Scientist: The target is a DUF3558 domain-containing protein from Flavobacteriaceae, possibly just one domain of it: MKKSLVLIAIVLSVFACGNSEKSNSDKIQDGSDKSRAQSPCELLSETEIKNTLSIPTETETSMKEKNTTFPTCFYKWESITWPYEVMNGHMANYAAEMSIVQVSNIKEAQYKSSVSYYKDGESVDDIGDMATWSTKKTQLTFLYKGNLIHVHARTSADADSNKTQTLALAKLIIDKL

The starting design is a 79-residue minibinder: MDEELRQLARAARGALRYFAPPEAAHFVADAIEDAGGDFDEAIDLARQALRSVDDDDKEMREALRVLLRLLERKRAEQQ

In silico complex, binder last:
């Protein structure tokens, strides 16, 4: 049966998280010392995230967990926006956002292969075993304990501030692995 | 057809803002599956996109190659 290509377009156009605001009750994770987090949405608390990103406590967070091949968590703050030029003088609004992608069982060679595609990639010292920053992606990719992590945060038009915040998130994530 | 092609390309390009090519491909393939998308149409669109992407755009080309393989696998799994 053919499905409408409109359905593909609708879902792909909203792939960014934040459509549904659900406050899921956290299950108490029974404490095994081997693994504290079962998804990237459990790596950092909302409080830790807001403190790191300088987001007011009362700001509404939209969180979306994707149980894909590579577990991913998306965060969006619809009330924190700024304009940007899309093309030819047309303006749109960015909303503040963050994401964490966790890819398990990654070796150094696979890490290097993945980041080799970042044309603007630059090495970052003292984060995980290896870390690569991309300003174009506003993202740090790092390898630690067999995990390849993509962490991205963009809360303003200030690229340096976004980098500083994203690197700070990465250090927090490392403490939880 | 041209609009759907542009939308697939935008989705892959958008995913590449957050992921490396293999992860971006998985994200897009999973999104298509979750939407109940027609894998035959998605495969055709991915092939078209791959033919029209600049040879120098290695990120996009790799994401589309992986996406094509994932979509073909998902279609085969629906038997």
């Amino acid at each position: 049966m053919k499905k409408s290509l409109v359905l593909i377009a609708i879902v792909l156009s909203v792939f960014a998280c934040g459509n549904s605001e659900k406050s899921n009750s956290d299950k108490i994770q029974d404490g095994s010392d081997k693994s504290r987090a079962q998804s990237p949405c459990e790596l950092l608390s909302e409080t830790e995230i807001k403190n790191t990103l300088s987001i007011p406590t009362e700001t509404e967070t939209s969180m979306k967990e994707k149980n894909t091949t590579f577990p991913t968590c998306f965060y969006k703050w619809e009330s924190i926006t700024w304009p940007y030029e899309v093309m030819n003088g047309h303006m749109a609004n960015y909303a503040a956002e963050m994401s964490i992608v966790q890819v398990s069982n990654i070796k150094e060679a696979q890490y290097k292969s993945s980041v080799s595609y970042y044309k603007d990639g630059e090495s970052v010292d003292d984060i995980g075993d290896m870390a690569t920053w991309s300003t174009k992606k506003t993202q740090l990719t790092f390898l630690y304990k067999g995990n390849l992590i993509h962490v991205h945060a963009r809360t303003s038009a200030d690229a340096d501030s976004n980098k500083t915040q994203t690197l700070a998130l990465a250090k927090l994530i490392i403490d939880k692995l | 057809m041209d609009e759907e092609l542009r939308q697939l390309a935008r989705a892959a390009r958008g995913a590449l803002r957050y992921f490396a090519p293999p992860e971006a491909a998985h994200f897009v393939a999973d999104a298509i599956e979750d939407a109940g998308g027609d894998f035959d149409e998605a495969i055709d669109l991915a092939r078209q996109a791959l033919r029209s992407v600049d040879d120098d755009d290695k990120e996009m080309r790799e994401a589309l190659r992986v996406l094509l393989r994932l979509l073909e696998r998902k279609r085969a799994e629906q038997q």

What is the site like?

Colleague: It includes the target's largely hydrophobic N-terminal helix, strands bearing K66, F74, E97, V101 and H150, a loop from T68 to F70, and helical segments carrying Y117 and K137. All structures and outcomes here are computed estimates, and none has been measured. The starting design has no reliably predicted placement on the target. It is our first reference, meaning the best design so far, on which each variant is built.

Scientist: What does L16V do in the binder's first helix?

Colleague: The variant is inferior by the score. Valine is shorter than leucine and generally less comfortable in a helix, but neither design docks convincingly, so contacts cannot explain the result.

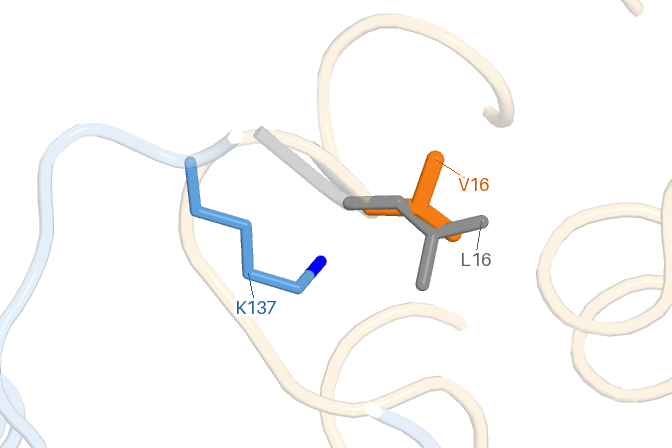
L16V is shown with target K137, with the old side chain gray, the new one orange and target residues blue. Dashes in these pictures mark polar contacts in a single prediction; the description keeps to bonds found in a majority of the models.

Scientist: And F19P in a loop, with E72R in the fourth helix?

Colleague: The predicted effect is negative. Proline removes an aromatic ring and restricts the backbone, while arginine reverses a charge. The binder's placement stays uncertain, and neither edit can be singled out.

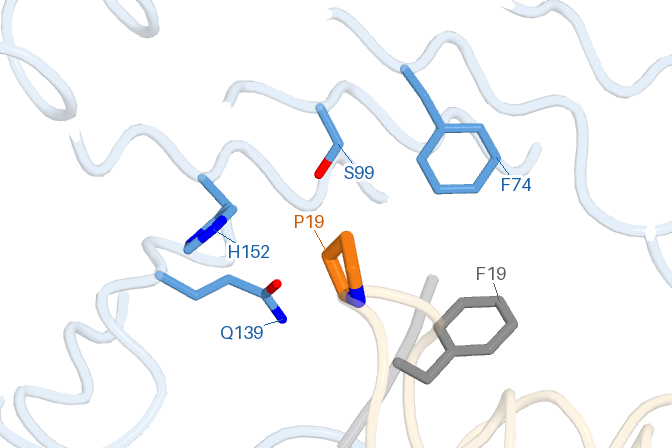
F19P is shown with target F74, S99, Q139 and H152, the old binder overlaid on the new pose.

Scientist: How about A11L in the first helix and E62Q in the fourth?

Colleague: Together they are predicted to destabilize the complex. One adds hydrophobic bulk and the other removes a negative charge, but there is no dependable interface in which to interpret them.

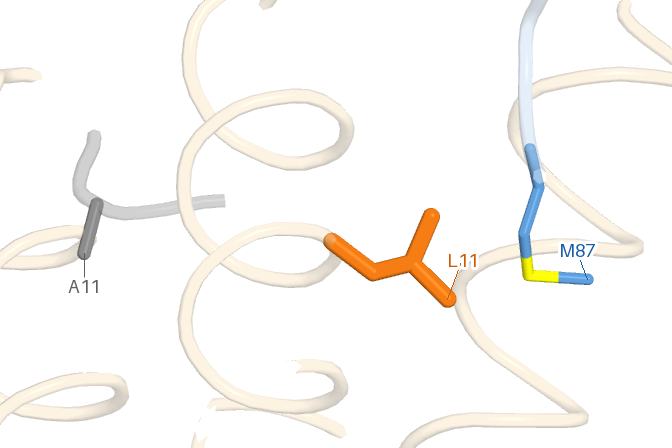
A11L is shown with target M87, the old binder overlaid on the new pose.

Scientist: What about F27L in the second helix, with K58Y in the fourth?

Colleague: By the score, this pair is inferior. A ring gives way to a smaller aliphatic group, and a positive side chain to an aromatic one. With the docking unresolved, the cause is unclear.

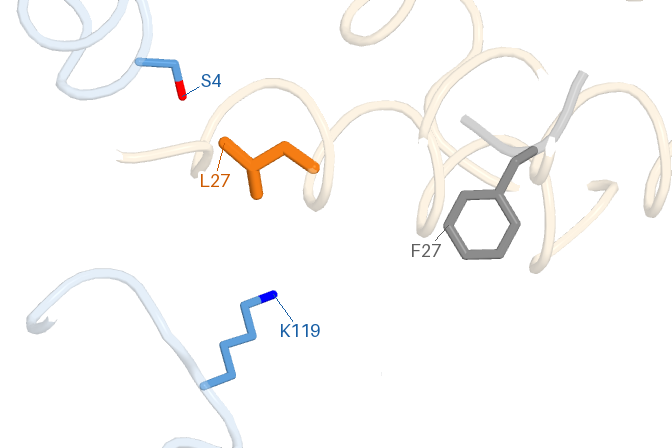
F27L is shown with target S4 and K119, the old binder overlaid on the new pose.

Scientist: And A15T in the first helix, with A20L in the following loop?

Colleague: Their predicted effect is negative, so the starting design remains the reference. Both replace alanine with something larger, and no trustworthy binding arrangement emerges to explain the cost.

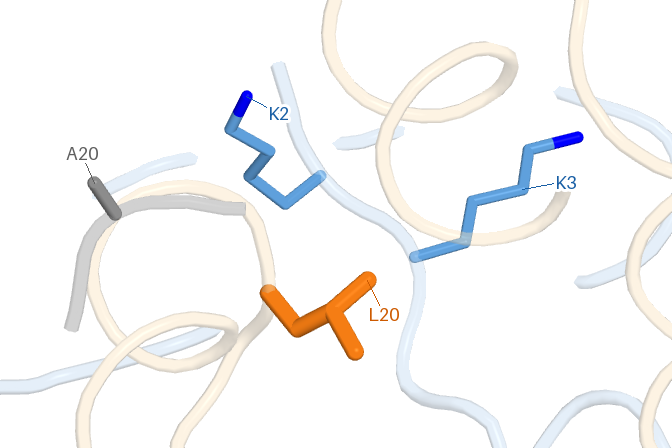
A20L is shown with target K2 and K3, the old binder overlaid on the new pose.

Scientist: What does A31E do in the second helix?

Colleague: It is predicted to stabilize the complex, and this variant becomes the reference. The binder now has a credible placement, in which E31 rests against target I10 and forms a salt bridge with target K66. Glutamate offers a short hydrocarbon stretch and a negative tip, so it plausibly suits a spot where a hydrophobic residue lies near a positive one.

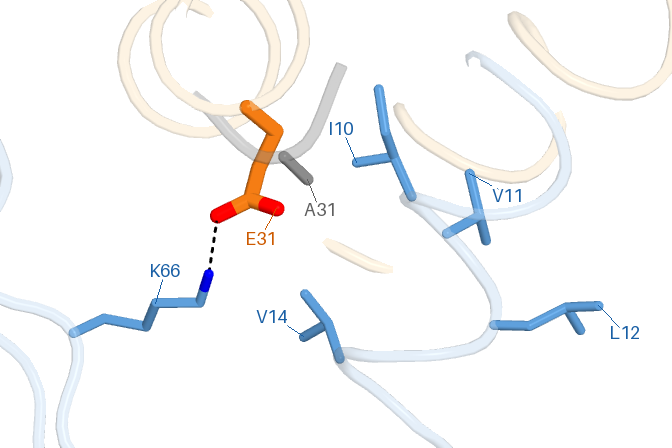
A31E is shown with target I10, V11, L12, V14 and K66.

Scientist: With E31 in place, how does L16V fare?

Colleague: It is far inferior by the score. In the reference, binder L16 makes a backbone hydrogen bond to target K137, whereas with valine the whole placement becomes uncertain. Valine has the same backbone groups, so the effect may be indirect, through the packing or shape of the first helix.

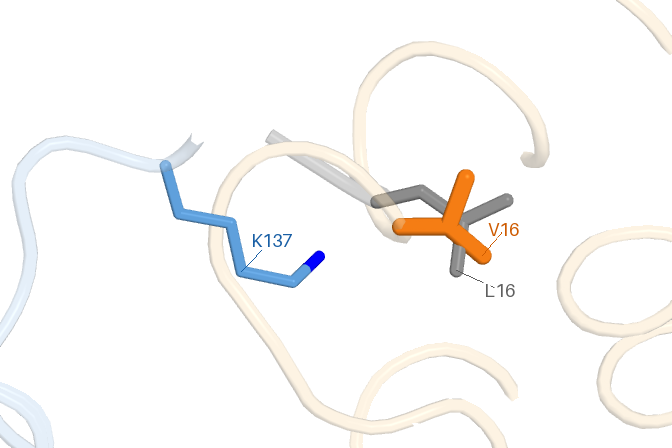
L16V is shown with target K137.

Scientist: What about E62N in the fourth helix?

Colleague: The predicted effect is negative. Binder E62 both lies against target Y117 and hydrogen-bonds to it. Asparagine keeps the contact but loses the bond, perhaps because it is shorter and uncharged.

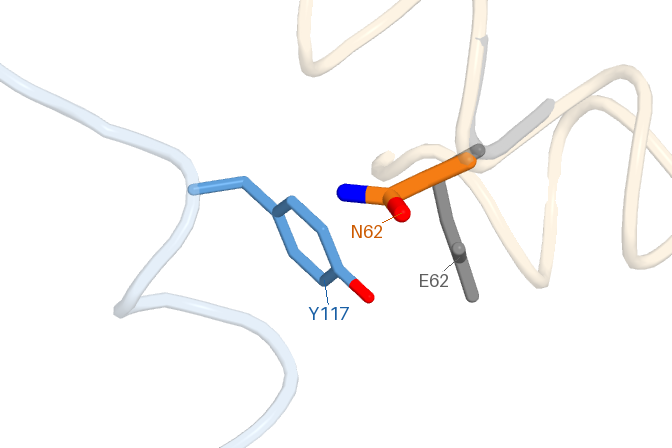
E62N is shown with target Y117.

Scientist: And S52R in the third helix?

Colleague: It is about level by the score and is not carried forward. Neither serine nor arginine touches the target consistently. Elsewhere, binder I32 loses its contact with target L7, with no evident net cost.

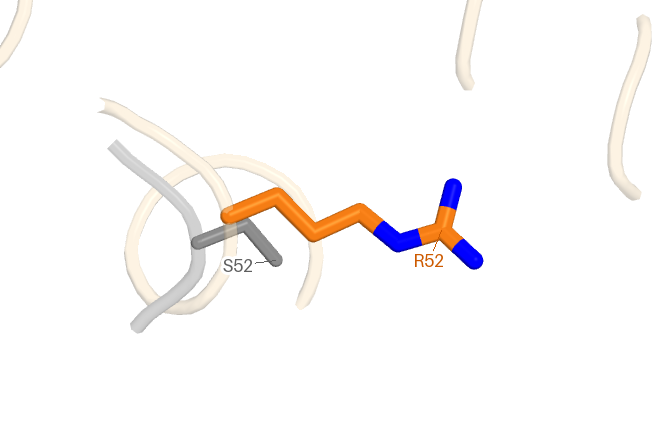
S52R is shown, with no target residue near enough to draw.

Scientist: What does E41R do in that same helix?

Colleague: It is predicted to destabilize the complex greatly. Binder E41 sits against S4 in the target's N-terminal helix and hydrogen-bonds to it. With arginine, the binder can no longer be placed reliably. A long, positive side chain may be a poor match beside target K2 and K3.

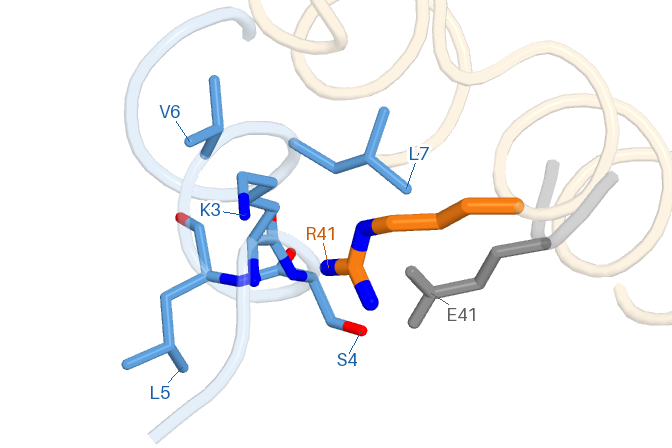
E41R is shown with target K3 through L7, the variant overlaid on the reference pose.

Scientist: How about Y18F in the first helix together with E31A?

Colleague: The predicted effect is strongly negative. In the reference, binder Y18 nestles against target F15, F74 and H152 and hydrogen-bonds to target E97. Phenylalanine lacks its hydroxyl, while alanine at 31 gives up the salt bridge to target K66. The docking becomes uncertain, but the pair cannot tell us what the hydroxyl alone is worth.

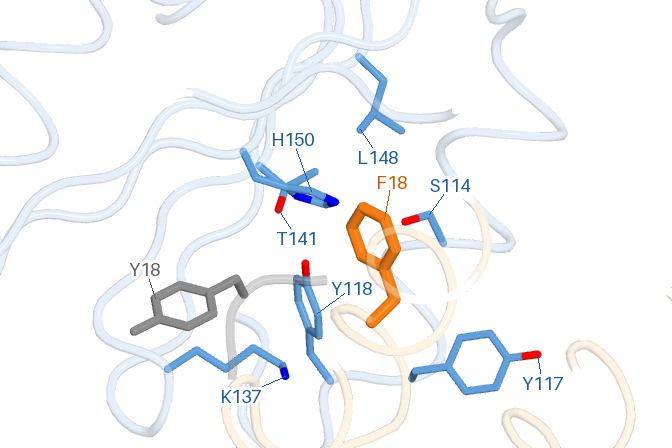
Y18F is shown with target residues including Y117, Y118, K137 and H150, the variant overlaid on the reference pose.

Scientist: What happens with E41H?

Colleague: This variant is inferior by the score. Histidine only grazes target K2 and S4, without glutamate's hydrogen bond. Binder D38 gains a contact with target K2, while binder E4 loses one with target S4. Both replacements at 41 fit the idea that this lysine-rich end of the target prefers an acidic hydrogen-bond acceptor.

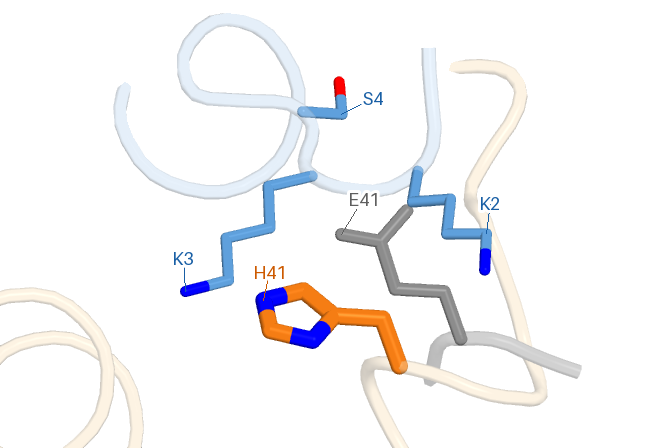
E41H is shown with target K2, K3 and S4.

Scientist: And L16Q combined with E31L?

Colleague: They are predicted to destabilize the complex severely. The reference's backbone bond to target K137 and salt bridge to target K66 give way to an unresolved arrangement. Leucine at 31 could in principle touch target I10 but cannot pair with a charge, and glutamine makes position 16 polar. Either or both could be responsible.

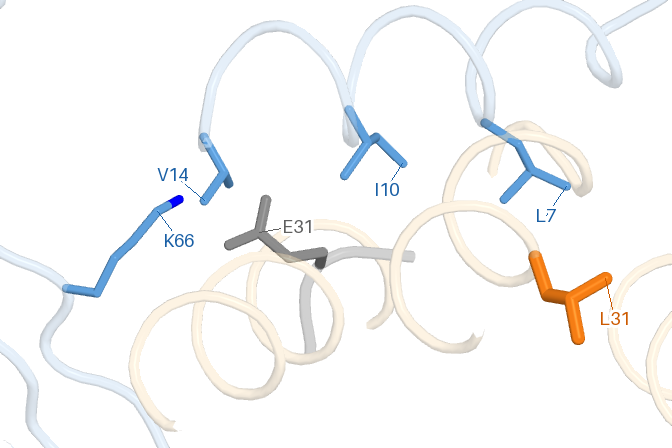
E31L is shown with target L7, I10, V14 and K66, the variant overlaid on the reference pose.

Scientist: What about P22V in the second helix, with D55P in a loop?

Colleague: The pair is superior by the score, and both edits join the reference. Binder P22 leans on target Y117, whereas valine just brushes target F70. Position 55 has no lasting target contact either way. Binder E23 shifts its packing from target H150 to V103, and binder E62 loses its hydrogen bond to target Y117, so that bond appears dispensable here. Valine may let the helix settle differently and proline may stiffen its loop, but their contributions cannot be separated.

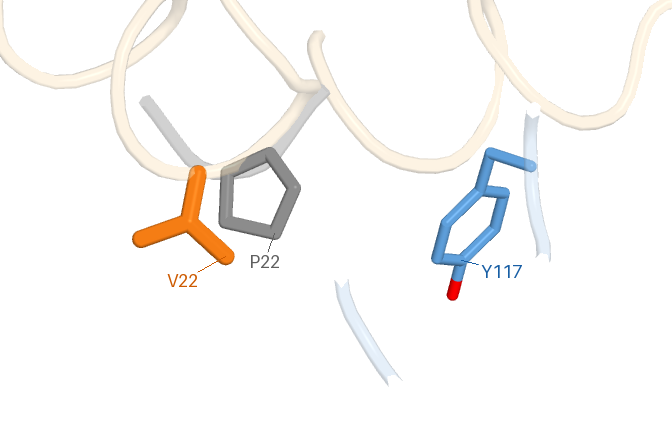
P22V is shown with target Y117.

Scientist: How does L16F fare on that reference?

Colleague: Its predicted effect is strongly negative. Leucine's backbone bonds to target K137, but with phenylalanine the binder has no dependable placement. Since a smaller and a larger hydrophobic residue both do poorly, leucine's particular shape may help position this stretch of backbone.

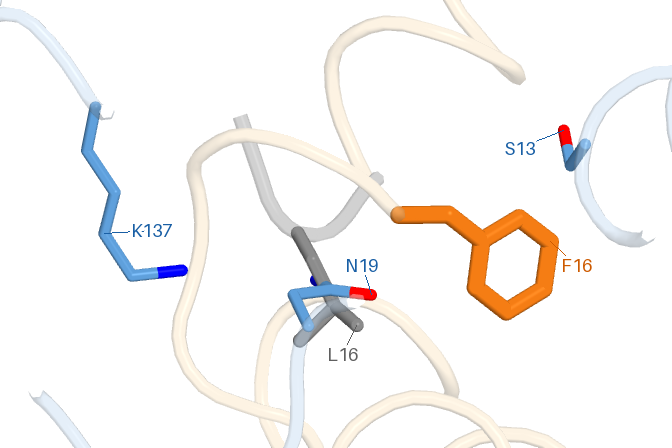
L16F is shown with target S13, N19 and K137.

Scientist: And F19M, in the loop after the first helix?

Colleague: It is far superior by the score and is carried forward. Binder F19 contacts target T72 and V101. Methionine keeps V101, exchanges T72 for H150 and preserves this position's backbone hydrogen bond to target K137. Its flexible hydrophobic chain may fit the surface of the strands better than a rigid ring does.

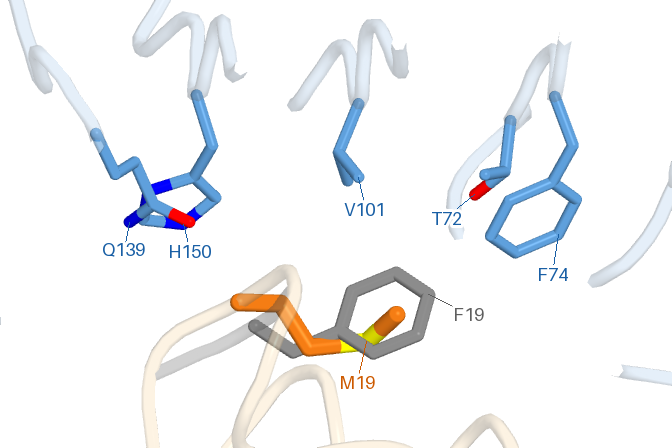
F19M is shown with target T72, F74, V101, Q139 and H150.

Scientist: What about V28F in the second helix, with D38W in the loop after it?

Colleague: They are predicted to destabilize the complex. Position 28 makes no persistent target contact with either residue. Binder D38 skims target M1 and K3, while tryptophan lies against K3. Binder A15 gains a contact with target F15, but binder E62 loses target Y117. That loss, the removal of an acid near a lysine, or crowding at 28 might outweigh the added packing.

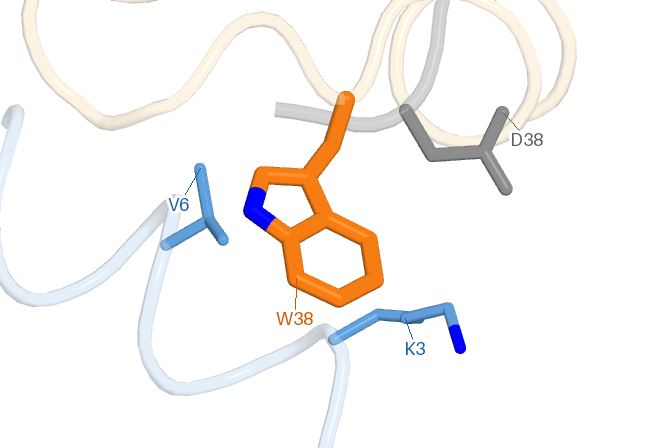
D38W is shown with target K3 and V6.

Scientist: What does A29L do in the second helix?

Colleague: The predicted effect is roughly neutral, and the reference keeps alanine. Neither side chain steadily engages the target, so the extra hydrophobic bulk seems to have nothing to work against.

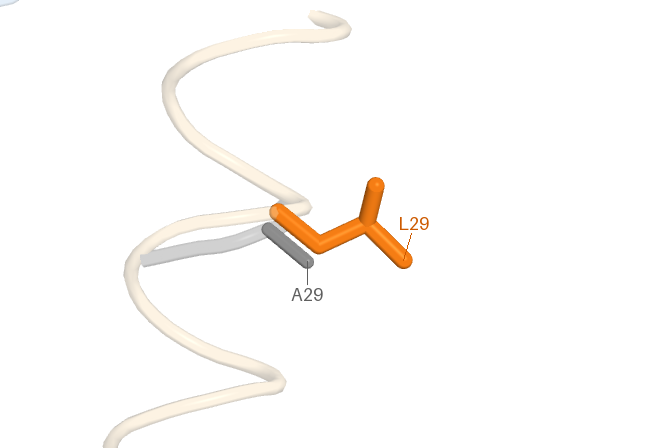
A29L is shown, with no target residue near enough to draw.

Scientist: Which design is best overall?

Colleague: The one carrying A31E, P22V, D55P and F19M. It is far superior to the start by the score, and its interface is predicted with confidence. Its sequence is: MDEELRQLARAARGALRYMAPVEAAHFVADEIEDAGGDFDEAIDLARQALRSVDPDDKEMREALRVLLRLLERKRAEQQ

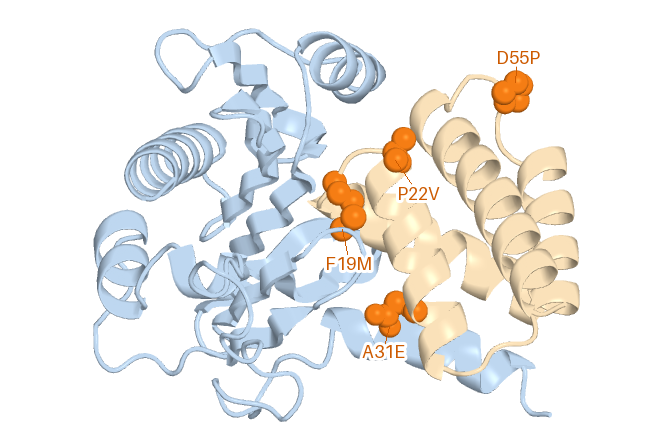
The whole final complex is shown with the target pale blue, the binder pale orange and the side chains that differ from the start as orange spheres.

Scientist: So what does this target want from a binder?

Colleague: The predictions favor glutamate at binder position 31, reaching target I10 and K66, and a flexible hydrophobic methionine at 19, against target V101 and H150. They favor leucine at 16, which, like 19, makes a backbone bond to target K137. Glutamate is preferred to the alternatives tried at 41 and at 62, although of those two only 62 is among the final contacts, beside target Y117. V22 and P55 are supported only as a pair.

The modelled interface also uses aromatic and acidic residues that no variant tests alone. Binder Y18 and F27 both meet target F74, and binder H26 meets target T69 and F70. Binder Y18, E23 and D30 hydrogen-bond to target E97, H150 and T69 respectively, and binder E59 forms a salt bridge with target K137.

The predictions argue against resizing position 16, removing the acid at 31 or placing a positive charge at 41. They show no gain from larger side chains at 29 or 52, which make no sustained contact with the target.